The target was the 2-isopropylmalate synthase LeuA allosteric (dimerisation) domain-containing protein from Mycobacteriaceae.

Target sequence: MPYLASTTPPPSTLVDAALPRGLRDRTAGMSWEAVLAAHGPTVGPLRLSGWKSSEPRHQGRRPWLGHRKFQATLAIGDLICNASVAAGGPVAALTEMLYEHGFPVEMLEFHQRDAGTQTVTFVHGSNGLRDEWAVGWDSDATQSALRAVVACANRVCA

Starting minibinder sequence: MDREELYKLLRNPEERAKFLDRKVKNEDYNVIFVILDRLHSEDSDLFEDLFIDIIKRPNKELLERFKNFAIAFFGFDEEEFEELV

This is the structural model for those sequences.
């Protein structure tokens, strides 16, 4: 379950101060609960049920160019798919897996905020035809980001 | 400015520094990071040049935001990133 977001959303007082400008503009006048309902983790055709990365990371003199193998279990409607890619990091890996499975989303903006014991991630993504904002959260920063990306992909590709 | 024109500008170290100065002044950090992500797959040498210029800047907000981005997109853990800056 570490790759799934926590069920307890962060308090509104922390998020109001942290909302990215583009999201705030689209959600003017909405309560925090309404923002989460509209942009947060959603039930959609795409679900992430398994996530793992291999170690060790390559440790050459240019670590920013290193790659790891990432594996995911994706549910797309009733279909279960296993995906594996090599990438630098988890969001890059998930984005590539989603592209390969019919959810092409380019991340236009990526924002993370501390929210007490949790991390909140806001993403702005596009498939070239639509652009959407999504929000995810978790106590682990990587899982927070993965939840936001999945939510974004469901919204962009709906 | 189209992508080819932008990359030509960024290949010049002095112009790259001016670009970063403007984006940081305007708090357009996300523009920097999106460009860097595109370069990761498209031009690893320019990616490295931009990456290094970002981490060398003495701007705490930029580096904090970049740390979160680098962990998510480039696979650093927090300790690895802190050793670079």
């Amino acid at each position: 379950m570490p790759y799934l977001a926590s069920t307890t959303p962060p308090p509104s007082t922390l998020v109001d101060a942290a909302l990215p400008r583009g999201l705030r503009d689209r959600t003017a006048g909405m309560s925090w609960e309404a923002v989460l309902a509209a942009h947060g983790p959603t039930v959609g055709p795409l679900r992430l049920s398994g996530w793992k990365s291999s170690e060790p990371r390559h440790q050459g003199r240019r670590p920013w160019l290193g790659h790891r193998k990432f594996q995911a279990t994706l549910a797309i409607g009733d279909l279960i798919c296993n995906a594996s890619v090599a990438a630098g990091g988890p969001v890059a890996a998930l984005t590539e897996m989603l592209y390969e499975h019919g959810f092409p989303v380019e991340m236009l903006e990526f924002h993370q905020r501390d929210a007490g014991t949790q991390t909140v991630t806001f993403v702005h993504g596009s498939n070239g035809l639509r652009d959407e904002w999504a929000v995810g959260w978790d106590s682990d920063a990587t899982q927070s980001a993965l939840r936001a990306v999945v939510a974004c992909a469901n919204r962009v590709c709906a | 400015m189209d992508r080819e024109e932008l990359y030509k500008l960024l290949r010049n170290p002095e112009e790259r520094a001016k670009f970063l100065d403007r984006k940081v002044k305007n708090e357009d950090y996300n523009v920097i990071f999106v460009i860097l992500d595109r370069l990761h797959s498209e031009d690893s040498d320019l990616f490295e040049d931009l990456f290094i210029d970002i981490i060398k800047r003495p701007n705490k907000e930029l580096l904090e935001r970049f740390k979160n981005f680098a962990i998510a997109f480039f696979g650093f853990d927090e300790e690895e990133f802190e050793e670079l800056v």

All structures and binding effects described here came from computed predictions rather than measurements.

## Variant 1: A72I

When A72I was introduced, the predicted complex was about as tight as that of the starting design, which remained the incumbent. Ala72, in binder helix 5, lay against the target's Val91 and Phe110 and shared a backbone hydrogen bond with Val91. Isoleucine also reached target Ala141 and Thr142, but that bond disappeared, as did the packing of binder Phe69 and Phe73 against target Phe110 and Met107, respectively. The added bulk apparently traded old contacts for new ones.

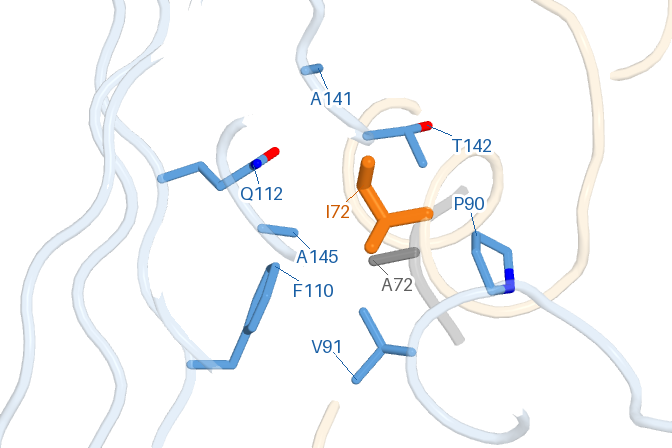
A72I is shown with the old side chain in gray, the new one in orange and target residues, including Val91, Phe110, Ala141 and Thr142, in blue. Here and below, any dashes link polar atoms that lie close in one sampled model; the text follows the consensus of the predictions, so the two can differ.

## Variant 2: N30V

With N30V in place, the incumbent was predicted to be the better binder. Asn30, in binder helix 3, had hydrogen-bonded to the target backbone at Leu108 and Phe110 while resting against Glu109 on the same strand. Valine is similar in size but has no side-chain amide to make such bonds. That loss was a plausible cause, although the variant could not be placed reliably on the target.

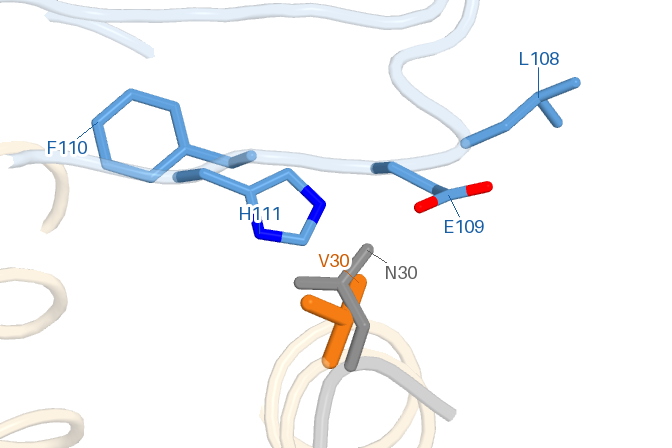
N30V is shown beside target Leu108, Glu109, Phe110 and His111.

## Variant 3: F76A

In the F76A variant, the modelled interaction with the target was weakened. Phe76, in the loop after binder helix 5, had nestled against Pro63 and Trp64 of a target helix. Alanine's methyl group would cover little of those rings, so lost hydrophobic packing was the likely explanation. No dependable structure of the complex emerged to confirm it.

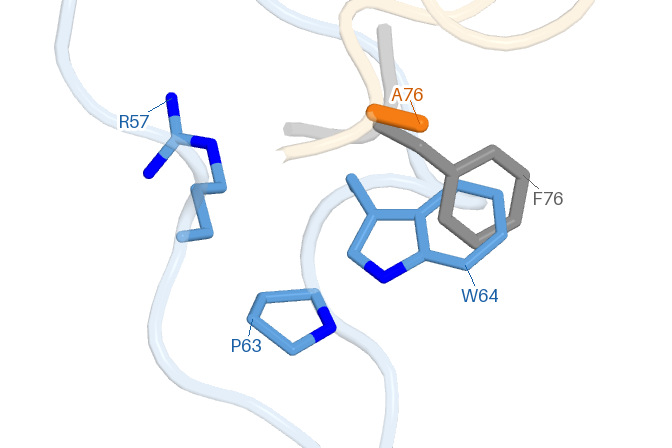
F76A is shown with target Arg57, Pro63 and Trp64.

## Variant 4: E80Q

Predicted engagement of the target by the E80Q variant was essentially unchanged, and the swap was not kept. Glu80, in binder helix 6, only grazed target Arg57 and Gln59, and glutamine made no lasting contact. Elsewhere, target Met107 exchanged binder Phe73 for Val34 as a packing partner. Despite the nearby arginine, the negative charge at position 80 seemed to contribute little.

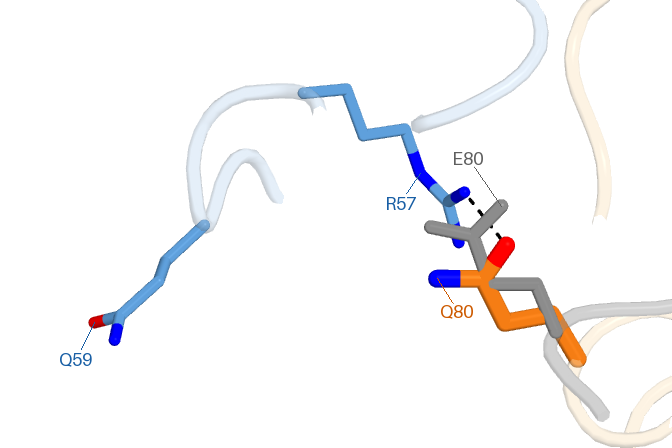
E80Q is shown near target Arg57 and Gln59.

## Variant 5: N68S

Per the model, N68S probably enhanced recognition of the target, and this variant became the incumbent. Both asparagine and serine at this position in binder helix 5 leaned against target Gln112. The new contact arose elsewhere, as a hydrogen bond from binder Asn30 to target His111. The smaller polar side chain may have let the binder settle more comfortably along that strand.

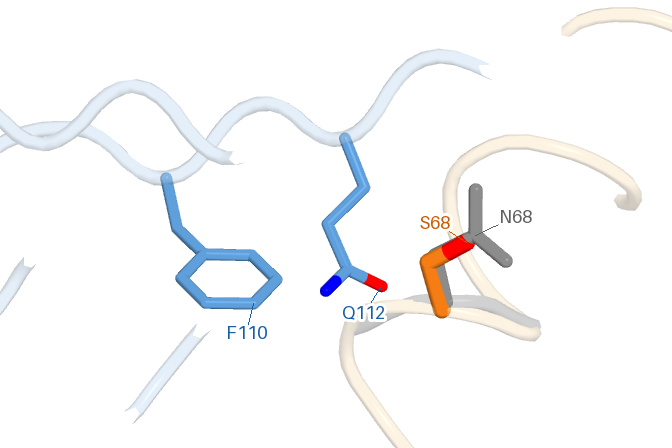
N68S is shown with target Phe110 and Gln112.

## Variant 6: F76L

When F76L was added to the N68S design, the computed complex was about as tight as before, so the incumbent stayed. Leucine preserved the binder loop's packing against target Pro63 and Trp64. Binder Glu80 came to rest on that proline, while binder Ile52 left the tryptophan. Read alongside the alanine variant, this suggested that position 76 needed hydrophobic bulk but not necessarily an aromatic ring.

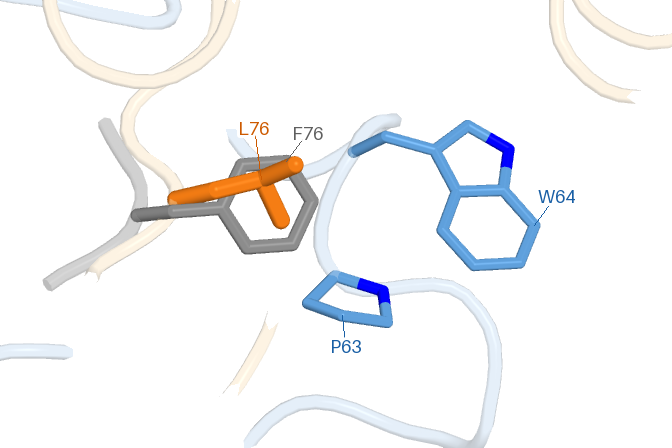
F76L is shown beside target Pro63 and Trp64.

## Variant 7: D37K

With D37K in place, the variant was predicted to outperform the incumbent as a binder by a wide margin. Asp37, in binder helix 3, had no stable partner, whereas the longer, positively charged lysine formed a salt bridge with target Glu106, which also paired with binder Arg38. This charge match probably drove the gain.

Other contacts shifted too. Binder Asn30 now hydrogen-bonded to target Glu109 in place of the Phe110 backbone and His111, binder Phe73 reached target Ala92, and binder Arg65 no longer sat near the like charge of target Arg113. The new incumbent carried both N68S and D37K.

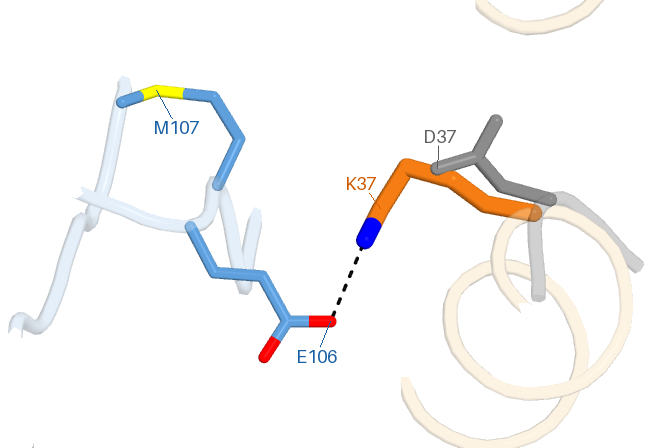
D37K is shown with target Glu106 and Met107.

## Variant 8: H40Y

In the H40Y variant, the predicted interaction with the target was preserved. His40, in binder helix 3, had hydrogen-bonded to the backbone of target Trp64. Tyrosine bonded instead to the backbone of target Gly66 and spread its ring over Leu65, His67 and Gly88. One backbone bond apparently substituted for the other, and the broader contact brought no clear advantage, so histidine stayed.

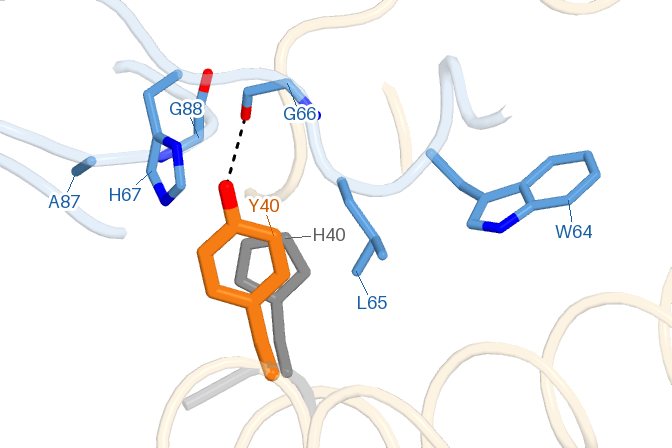
H40Y is shown among target Trp64, Leu65, Gly66, His67 and Gly88.

## Variant 9: N30G

Modelled engagement of the target by the N30G variant waned sharply. In the incumbent, Asn30 both touched and hydrogen-bonded to target Glu109. Glycine, with no side chain, merely brushed target Leu108 and Glu109, and the bridge from binder Lys37 to target Glu106 vanished as well. Glycine can also destabilise a helix, but since valine had fared poorly too, the simplest inference was that asparagine's hydrogen bonding helped hold helix 3 against the strand.

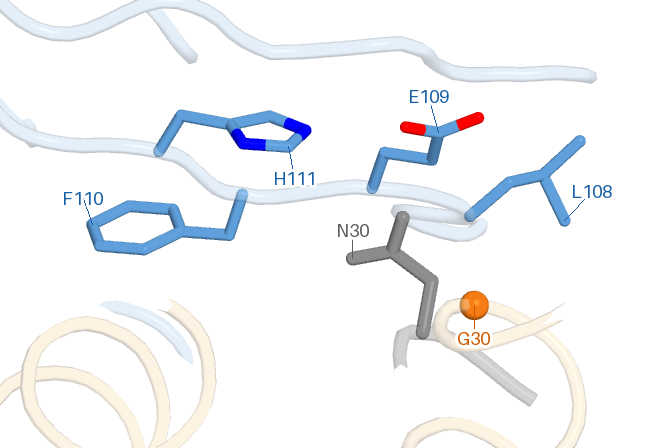
N30G is shown alongside target Leu108, Glu109, Phe110 and His111.

## Variant 10: F33Q

Per the model, F33Q probably impaired recognition of the target. Phe33, in binder helix 3, had no consistent target contact, and glutamine only skimmed target Phe110, so direct contacts did not explain the result. However, binder Lys37 gave up its bridge to target Glu106 for a hydrogen bond to the Met107 backbone, and binder Phe51 and Phe76 parted from target Trp64 and Pro63, respectively. Phe33 may have supported the arrangement of other interface side chains.

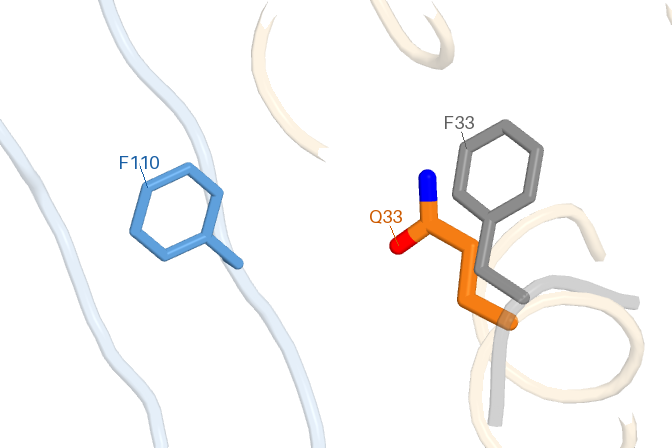
F33Q is shown near target Phe110.

## Variant 11: R22E

When R22E was introduced, the predicted complex was neither clearly tighter nor weaker, and the incumbent was retained. Neither arginine nor glutamate at this position in binder helix 2 made sustained contact with the target. Even a full charge reversal seemed to matter little without a partner in reach.

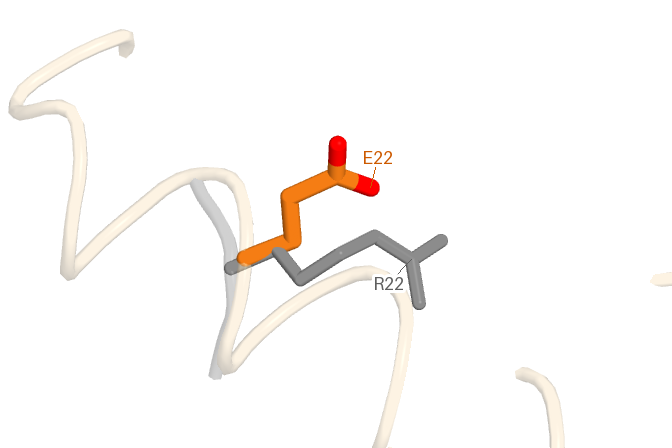
R22E is shown with no target residue close enough to be drawn.

## Variant 12: K37M

With K37M in place, the incumbent was expected to be by far the better binder. Methionine lay against target Met107 but could not replace lysine's salt bridge to Glu106. Binder Ala72 lost both its packing and its backbone bond with target Val91. Binder Asn30 shifted from target Glu109 toward Phe110 and His111, and binder His40 met target Gly88. Because methionine is long like lysine but uncharged, the earlier benefit probably came from adding a positive charge, beyond simply removing aspartate.

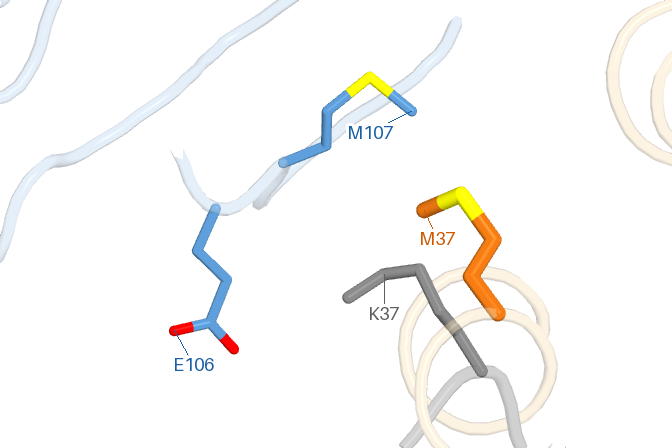
K37M is shown beside target Glu106 and Met107.

## Variant 13: I71D

In the I71D variant, the computed interaction with the target held about steady, and the swap was not carried forward. Isoleucine and aspartate at this site in binder helix 5 both made only glancing contact with target Gly89 and Pro90. Binder Arg65 gained contact with target His111, while binder Glu48 lost its hydrogen bond to target Trp64. Position 71 appeared peripheral enough to accept very different chemistry.

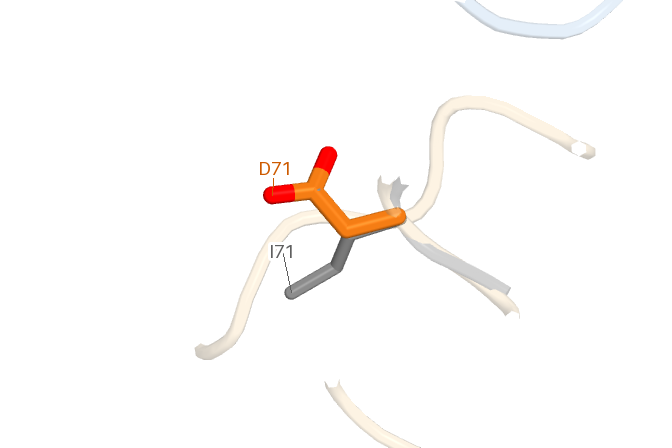
I71D is shown without target residues, as none lay near enough to be drawn.

## Variant 14: E48Q

Predicted engagement of the target by the E48Q variant persisted at about the same level, leaving the incumbent in place. Glu48, in binder helix 4, had formed a salt bridge with target Arg62. Glutamine lost the charge pairing but touched that arginine and kept the packing and hydrogen bond with target Trp64, although binder His40 let go of the tryptophan's backbone. Shape and hydrogen bonding seemed sufficient here, perhaps because a bridge to an arginine in a loop was worth little.

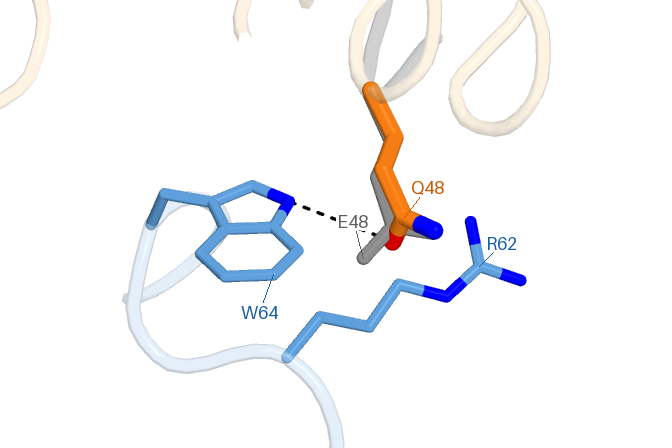
E48Q is shown with target Arg62 and Trp64.

## Variant 15: F74W

Per the model, F74W probably impaired recognition of the target severely. Phe74, at the end of binder helix 5, had only light contact with target Gly88 and Gly89, and tryptophan added equally faint contact with Pro63 and Trp64. Binder Asn30 also lost its hydrogen bond to target Glu109. These changes did not readily explain so large a decline, though the bigger ring may have disturbed how the binder sat.

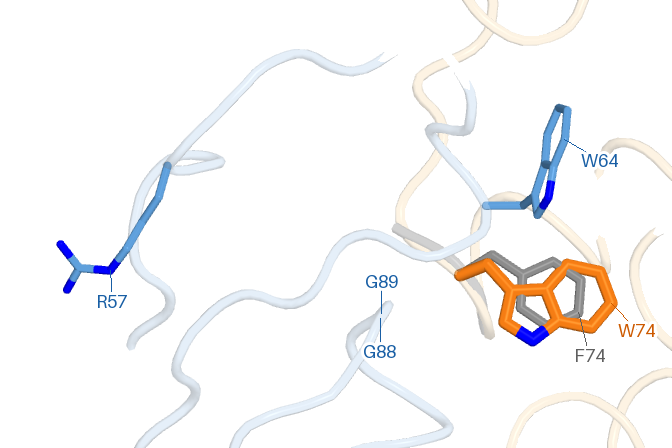
F74W is shown among target Arg57, Trp64, Gly88 and Gly89.

## Variant 16: F73K

When F73K was introduced, the predicted complex was weaker. Phe73, in binder helix 5, had covered a hydrophobic patch formed by target Val91, Ala92, Met107 and Phe110, with a backbone hydrogen bond to Gly89. Lysine instead formed a salt bridge with target Glu106, and the binder adopted a different pose. The new charge pair apparently could not repay the loss of nonpolar packing.

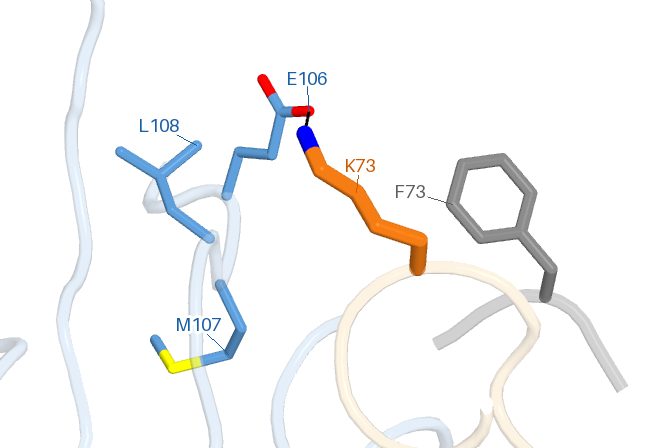
F73K is shown with target Glu106, Met107 and Leu108, with the old binder laid onto the new pose.

## What the predictions favored

The best design overall carried N68S and D37K. It was predicted to bind far better than the starting design, and its interface was modelled with confidence.

Final sequence: MDREELYKLLRNPEERAKFLDRKVKNEDYNVIFVILKRLHSEDSDLFEDLFIDIIKRPNKELLERFKSFAIAFFGFDEEEFEELV

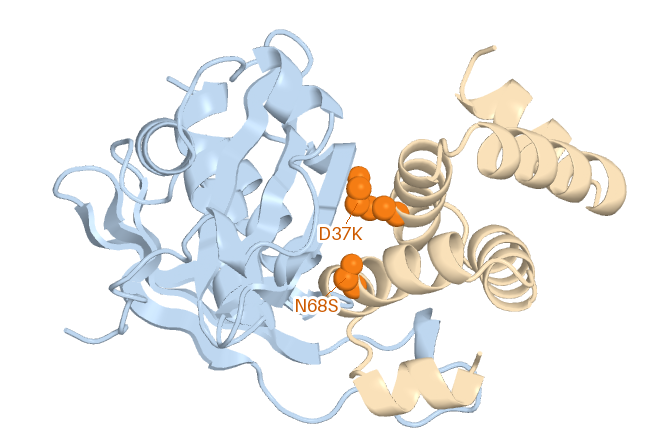
The whole final complex is shown with the target in pale blue, the binder in pale orange and the side chains that differ from the start as orange spheres.

Along the target strand from Glu106 to Gln112, the predictions favored well-placed polar groups on the binder: a positive Lys37 joining Arg38 opposite target Glu106, a hydrogen-bonding Asn30 opposite target Glu109, and a small Ser68 beside target Gln112.

On the target's nonpolar surfaces, they favored hydrophobic cover. Binder Phe73 and Ala72 occupied the patch around target Val91 and Phe110, where enlarging the alanine to isoleucine gained nothing. Target Pro63 and Trp64 called for a sizeable hydrophobic residue at binder position 76, either phenylalanine or leucine. Binder Phe47, Phe51 and Leu84 also lined that tryptophan, though they were never varied.

The predictions argued against removing the binder's charge at 37 or its amide at 30, shrinking 76 to alanine, charging 73 or enlarging 74 to tryptophan. They also favored keeping Phe33, which, like Phe74, mattered despite little direct contact. The swaps tried at binder positions 22, 40, 48, 71 and 80 made little predicted difference, leaving those as likely places to tolerate change.